User: What chemical problem does a binder face on this ModE family transcriptional regulator from Faecalibacterium?

Target: MKIQEKSKGSVSVLMTQERPGSTARGPQHVMMKLQIYNTSPHFGKGIVSIMMLVRQGSSLRAACAQMGLSYSKAWRLLKSAEADLGIPLLDTQKGGTKRAGSTLTPQGEELLDRYLAFEKEAREAVFAAFEKHFKADDAFQK

Starting minibinder, 65 residues: MNNLVYEEKDGGMEFRMYYDKKTDTALLIFRYEDKILVAILDAKSKYFEEEVKQARQEFLEMINQ

Predicted starting complex, target first:
């Protein structure tokens, strides 16, 4: 759903009665967290989001700002993921430019594409399984 | 950025949606003060609009604690 317009929104406007749940019974929603790794799980939603913003033209600093992340922490996490997977993700500028990490490597592009395809398939499977086991005609939904 | 397809700002609350055309993936970022919620959604999914609405509701609950 595209949001049709800006809202005047104070916090009070954001508290409108769109909450499900108080009249519903049983499990209504499912959440999952996916990380891929060799030995230590680093590569997941946070790093993936940064890589998506960088691919769209953001510097690493700008991507971190958009995400509310410390630049130095994001840099360490990226380097840890690169070391764990044995795959370079960001192309550091030669000569120590301040634009270090502003583009994805070809291997990073491929990993990102595969992760996103993987996550889409996993989410569909998780939703289908959740519907089957918790929402069909289960007594919990009554 | 060319891929920012929706933005909403009101009362210190921000919502931005970026579209990655290579993978048909939407990146959603909700921000209010020091609170952030990020979601990665399949923009072509039949669940897309429901998931956007749910991400918004989760964020509203987060900021009202």
């Amino acid at each position: 759903m595209k949001i049709q317009e800006k809202s005047k929104g104070s916090v009070s406007v954001l508290m409108t009665q769109e909450r499900p749940g108080s009249t519903a019974r049983g499990p209504q929603h499912v959440m999952m967290k996916l990380q891929i790794y060799n030995t230590s799980p680093h590569f997941g939603k946070g790093i993936v989001s940064i890589m998506m913003l960088v691919r769209q033209g953001s510097s690493l600093r700008a991507a971190c700002a958009q995400m509310g992340l410390s630049y130095s922490k994001a840099w360490r996490l990226l380097k840890s993921a690169e070391a764990d997977l044995g795959i370079p993700l960001l192309d550091t500028q030669k000569g120590g430019t301040k634009r270090a990490g502003s583009t994805l490597t070809p291997q990073g592009e491929e990993l990102l594409d595969r992760y996103l395809a993987f996550e889409k398939e996993a989410r569909e499977a998780v939703f289908a399984a959740f519907e089957k086991h918790f929402k069909a005609d289960d007594a919990f939904q009554k | 950025m060319n891929n920012l397809v929706y933005e909403e700002k009101d009362g210190g609350m921000e919502f931005r949606m970026y579209y990655d055309k290579k993978t048909d993936t939407a990146l959603l970022i909700f921000r209010y003060e020091d609170k952030i919620l990020v979601a990665i959604l399949d923009a072509k999914s039949k669940y897309f609009e429901e998931e956007v609405k749910q991400a918004r509701q989760e964020f509203l609950e987060m900021i009202n604690q």

Model: It must cover greasy helical surface while accommodating the charges around it. Initially, the binder's strands lie against target V48, M52, L53 and M67, with target K45, R55, D113, K120, R123 and E124 nearby. Every structure and binding outcome here is computed rather than measured. Each trial edits the best binder so far, the working design.

User: Would Y6A, E8A, Q57K and N64S make a stronger or weaker binder?

Model: Neither; predicted binding is comparable. In strand 1, Y6 and A6 only graze the target, while A8 gains packing on target M15. Helix positions 57 and 64 make little contact either way. The starting design stays.

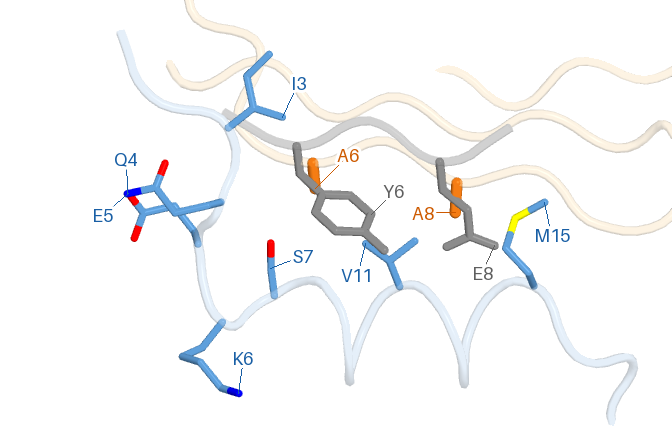
Y6A and E8A near target I3, S7, V11 and M15, with old side chains gray, new ones orange and target residues blue. Only one of the repeated predictions is pictured each time, with dashes for its possible hydrogen bonds; the description keeps to bonds found in a majority of the models.

User: Might the Y18W, K22R variant bind more poorly?

Model: No; it should bind better, and becomes the working design. In strand 2, W18 still packs on target L53 and trades a hydrogen bond to target Q66 for packing. Loop residue R22 keeps the salt bridge to target D113 but loses that to E109. The broader ring may cover the helical surface better, though neither edit is tested alone.

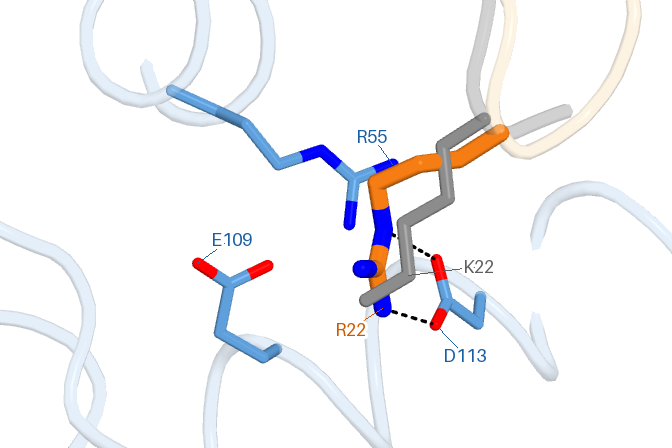
K22R beside target R55, E109 and D113.

User: What do M17W and A43M do to the complex's strength?

Model: Nothing notable is predicted, so neither is kept. The pose shifts, strand 2 position 17 moves from target I3 to V11, and loop position 43 loses its packing on target M1.

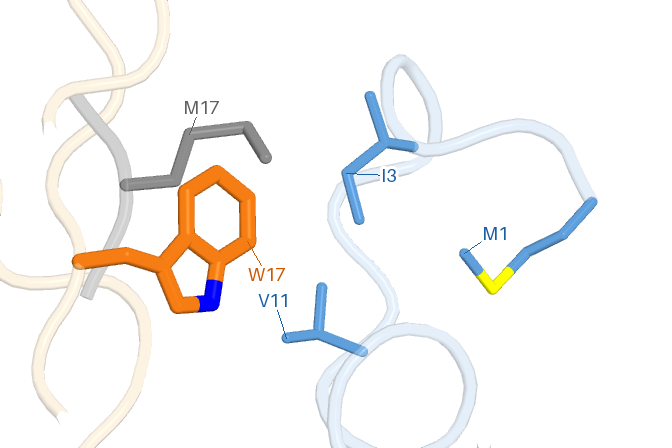
M17W near target M1, I3 and V11.

User: My colleague thinks D24E with V52A binds more poorly. Is that true?

Model: No, modelled binding is comparable. Position 24, in strand 3, loses a backbone hydrogen bond to target K120, while A52, in the helix, gains packing on target L14. These may offset each other, or both matter little. Neither is kept.

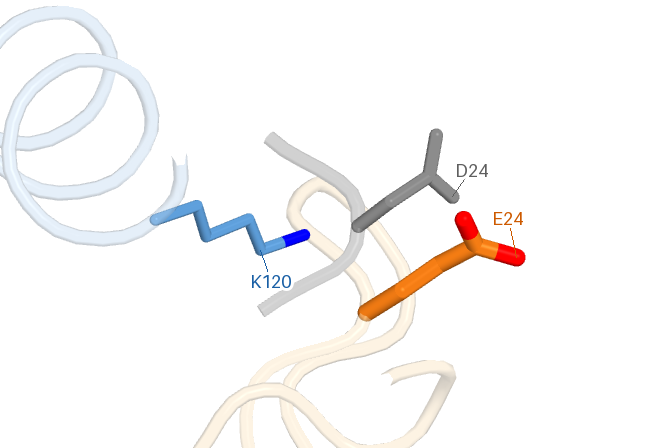
D24E beside target K120.

User: Would L41W be a gain or a loss?

Model: A predicted loss, so leucine stays. In strand 4, L41 only brushes target R123, whereas tryptophan packs on it. Binder M17 loses target I3, but that also happens harmlessly in the previous trial. The contacts don't explain this result.

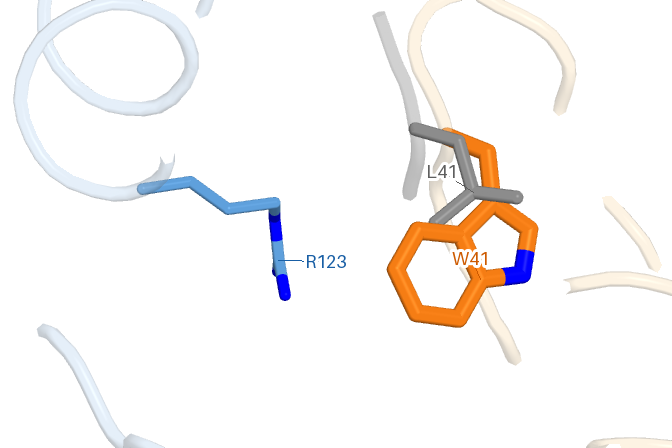
L41W beside target R123.

User: What affinity change is expected for Y47F with N64S?

Model: None to speak of, and neither is kept. Loop residue Y47 packs on target F127 and hydrogen-bonds to target E131; phenylalanine does neither in the shifted pose, so those contacts seem dispensable. Position 64 stays clear of the target.

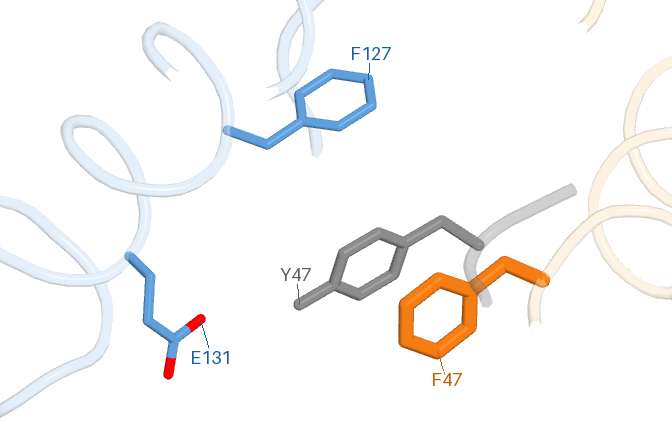
Y47F near target F127 and E131.

User: Would you call N3L with W18Y stronger or weaker?

Model: Weaker, by prediction, so both are dropped. Leucine loses loop residue N3's hydrogen bond and packing with target Q56. Y18 hydrogen-bonds to target Q66 again, but both it and binder I29 stop packing there. This fits a preference for tryptophan, although N3L could be responsible.

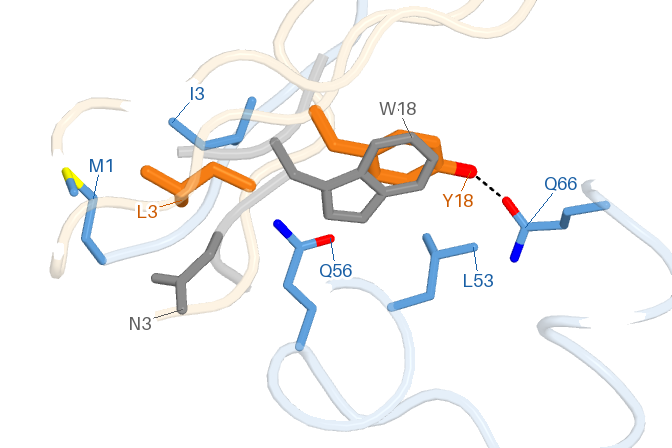
W18Y and N3L near target L53, Q56 and Q66.

User: Might F15M with I63M bind more poorly?

Model: No; binding should be similar. Neither strand 2 position 15 nor helix position 63 touches the target steadily, before or after. The working design stands.

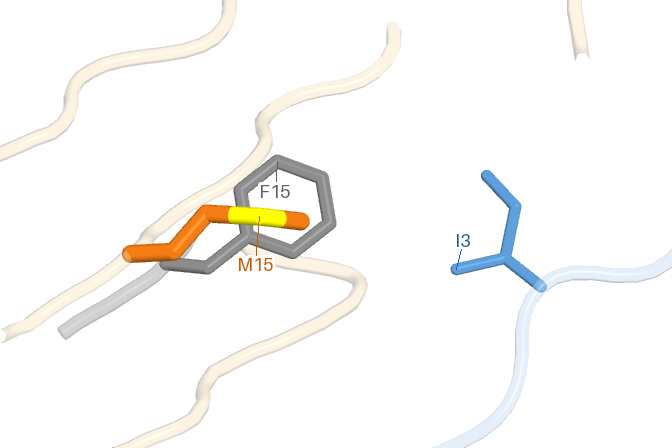
F15M near target I3.

User: What do F15S and D24N do to the complex?

Model: Nothing notable in the prediction, and neither is kept. S15 makes no lasting contact, and N24 loses the backbone hydrogen bond to target K120. Binder D42 also loses its salt bridge to that lysine, while binder R22 gains one to target E109, perhaps compensating.

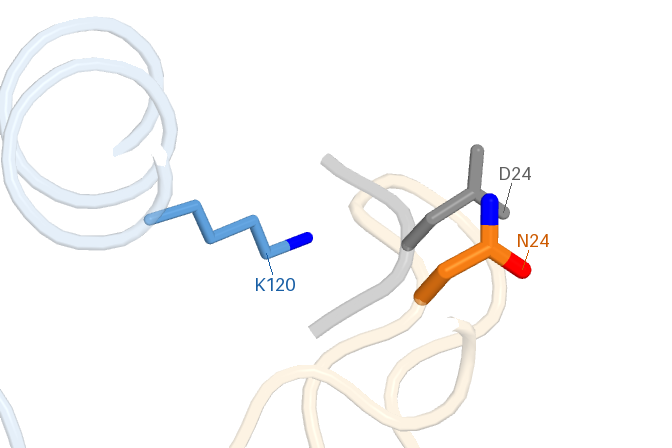
D24N beside target K120.

User: Is my colleague right that W18I, Y19H, D20N and K44V weaken binding?

Model: Yes, predicted binding is far poorer, and all are discarded. No reliable pose emerges, so the new contacts are unknown. In strand 2, the edits remove the ring against target L53 and Q66 and the charge paired with target R55. Those are plausible causes, since Y19 and loop residue K44 hardly reach the target, but none is isolated.

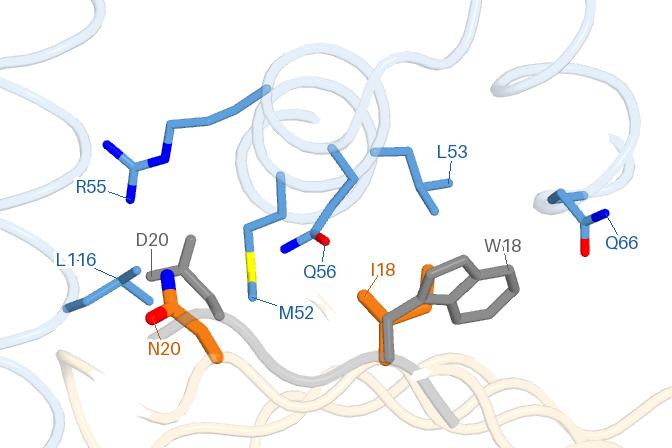
W18I and D20N, laid onto the earlier pose, near target L53, R55, Q56 and Q66.

User: Would Y47R with E61D be a gain or a loss?

Model: A computed gain, and both carry forward. R47 exchanges tyrosine's contacts for a salt bridge to target E124, while helix position 61 has no steady contact either way. Binder D20 and T25 add hydrogen bonds to target Q56 and K120, respectively. A positive charge plausibly suits E124, which also has binder D42 nearby, though the edits aren't separated.

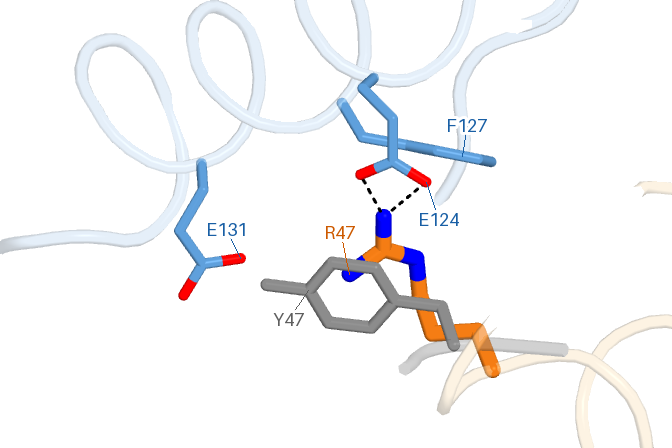
Y47R near target E124, F127 and E131.

User: What affinity change is expected from E8I, L27F, I36K and E51S?

Model: A large decrease, so none is kept. The pose shifts, and F27, in strand 3, retains target S49 and L53 but loses M52. In the helix, S51 gives up glutamate's salt bridge to target R123 and packing on F127. K36 keeps strand 4 against target M67, but puts a charge beside that greasy side chain. I8 gains target M15. Poorer central packing and the lost charge pair could both contribute.

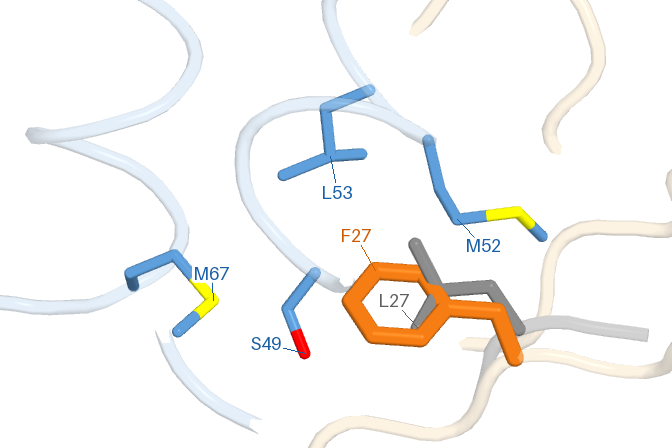
L27F among target S49, M52, L53 and M67.

User: Would M1N, N2K, V38P and R56Y give a stronger or weaker binder?

Model: Stronger, as modelled, and all four join the working design. The first two positions lose only glancing contact with target Q56. In strand 4, P38 keeps valine's backbone hydrogen bond to target K45 and packing on M67, and adds packing on K45. In the helix, Y56 reaches target L14, which arginine does not. The pose shifts, bringing binder Y6 and F15 onto target V11, and binder M13 onto target M15. Wider nonpolar contact may explain the gain, but no single edit can claim it.

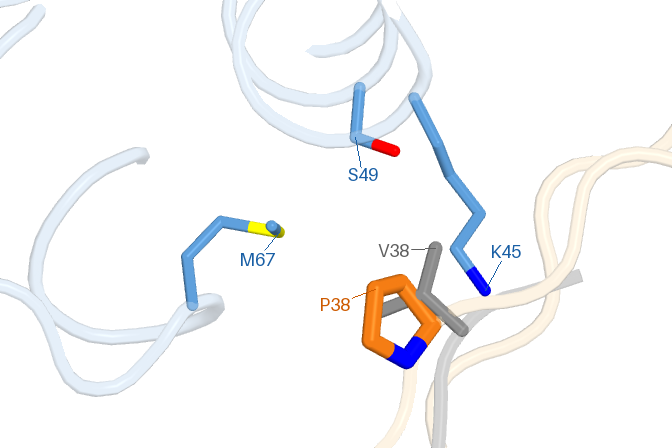
V38P near target K45, S49 and M67.

User: Might E8R bind more poorly?

Model: No; similar binding is expected, and glutamate stays. Arginine swaps packing on target V11 and M15 for a hydrogen bond to the backbone of target S12. Binder M13 and Y56 lose their packing too, while binder N3 gains a hydrogen bond to target Q56. Charge seems to matter little here.

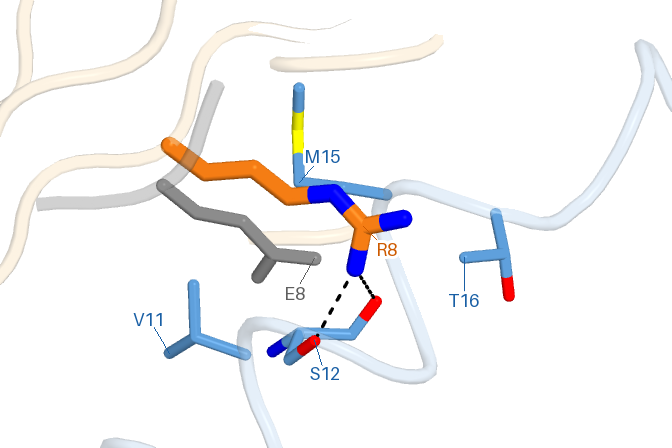
E8R near target V11, S12, M15 and T16.

User: What do F15Q and Q54R do to the complex's strength?

Model: Nothing notable is predicted, so neither is kept. Position 15 moves from target V11 to M15. Helix position 54 replaces packing on target H29 with a hydrogen bond, while binder I40 loses its backbone bond to target R123.

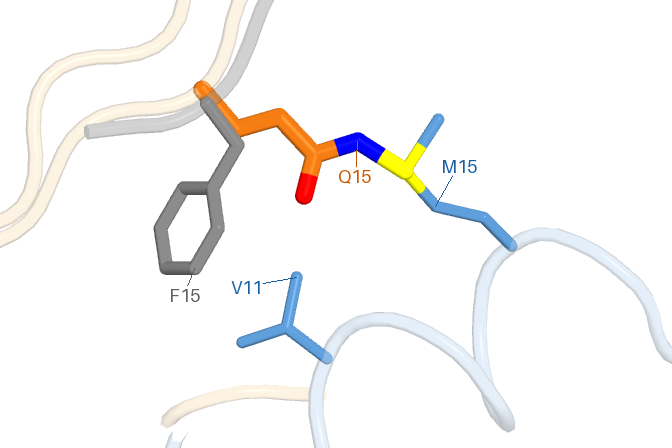
F15Q near target V11 and M15.

User: My colleague expects N3G to bind more poorly. Do you agree?

Model: No, it is predicted to bind more strongly, and is kept. Asparagine packs on target Q56 and hydrogen-bonds to its backbone; glycine bonds to Q56 through its own backbone. Its flexibility may let the loop settle more comfortably, which would also fit the poorer variant containing leucine here.

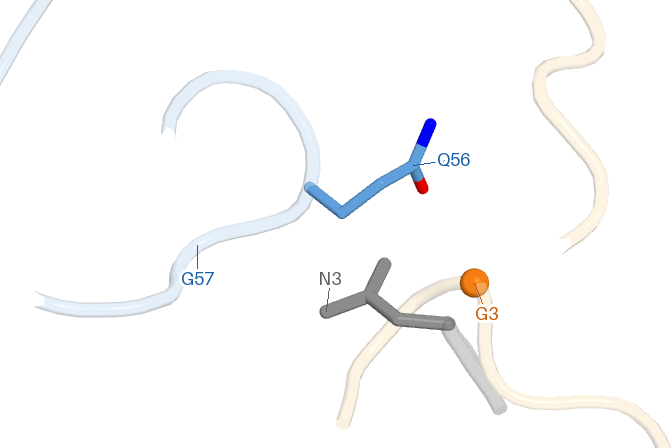
N3G beside target Q56 and G57.

User: Which design is best overall?

Model: This last one, carrying M1N, N2K, N3G, Y18W, K22R, V38P, Y47R, R56Y and E61D. Its interface is confidently modelled, and its predicted binding is far better than at the start.

Final design: NKGLVYEEKDGGMEFRMWYDKRTDTALLIFRYEDKILPAILDAKSKRFEEEVKQAYQEFLDMINQ

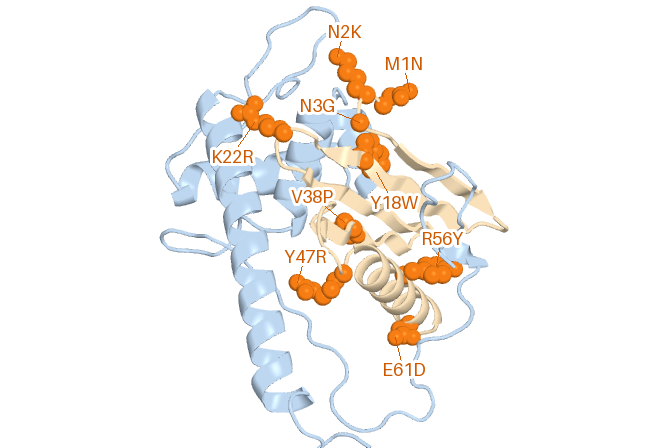
The final complex, with the target pale blue, the binder pale orange and changed side chains as orange spheres.

User: What does this target want from a binder?

Model: The predictions favor a nonpolar center: binder W18 on target L53 and Q66, L27 on target M52 and L53, and I36, P38 and I40 across target M67, K45 and V48. Binder Y56 extends this to target V13 and L14.

Around it, they favor complementary charges: binder D20, E51 and D61 facing target R55, R123 and R19, and binder R22 and R47 facing target D113 and E124. Glycine suits binder position 3, while 15 and 24 tolerate several side chains.

They disfavor tryptophan at binder position 41, and combinations that shrink W18, neutralize D20 or E51, enlarge L27 or charge I36. Most of these preferences come from grouped edits, with only N3G and L41W shifting predicted binding on their own.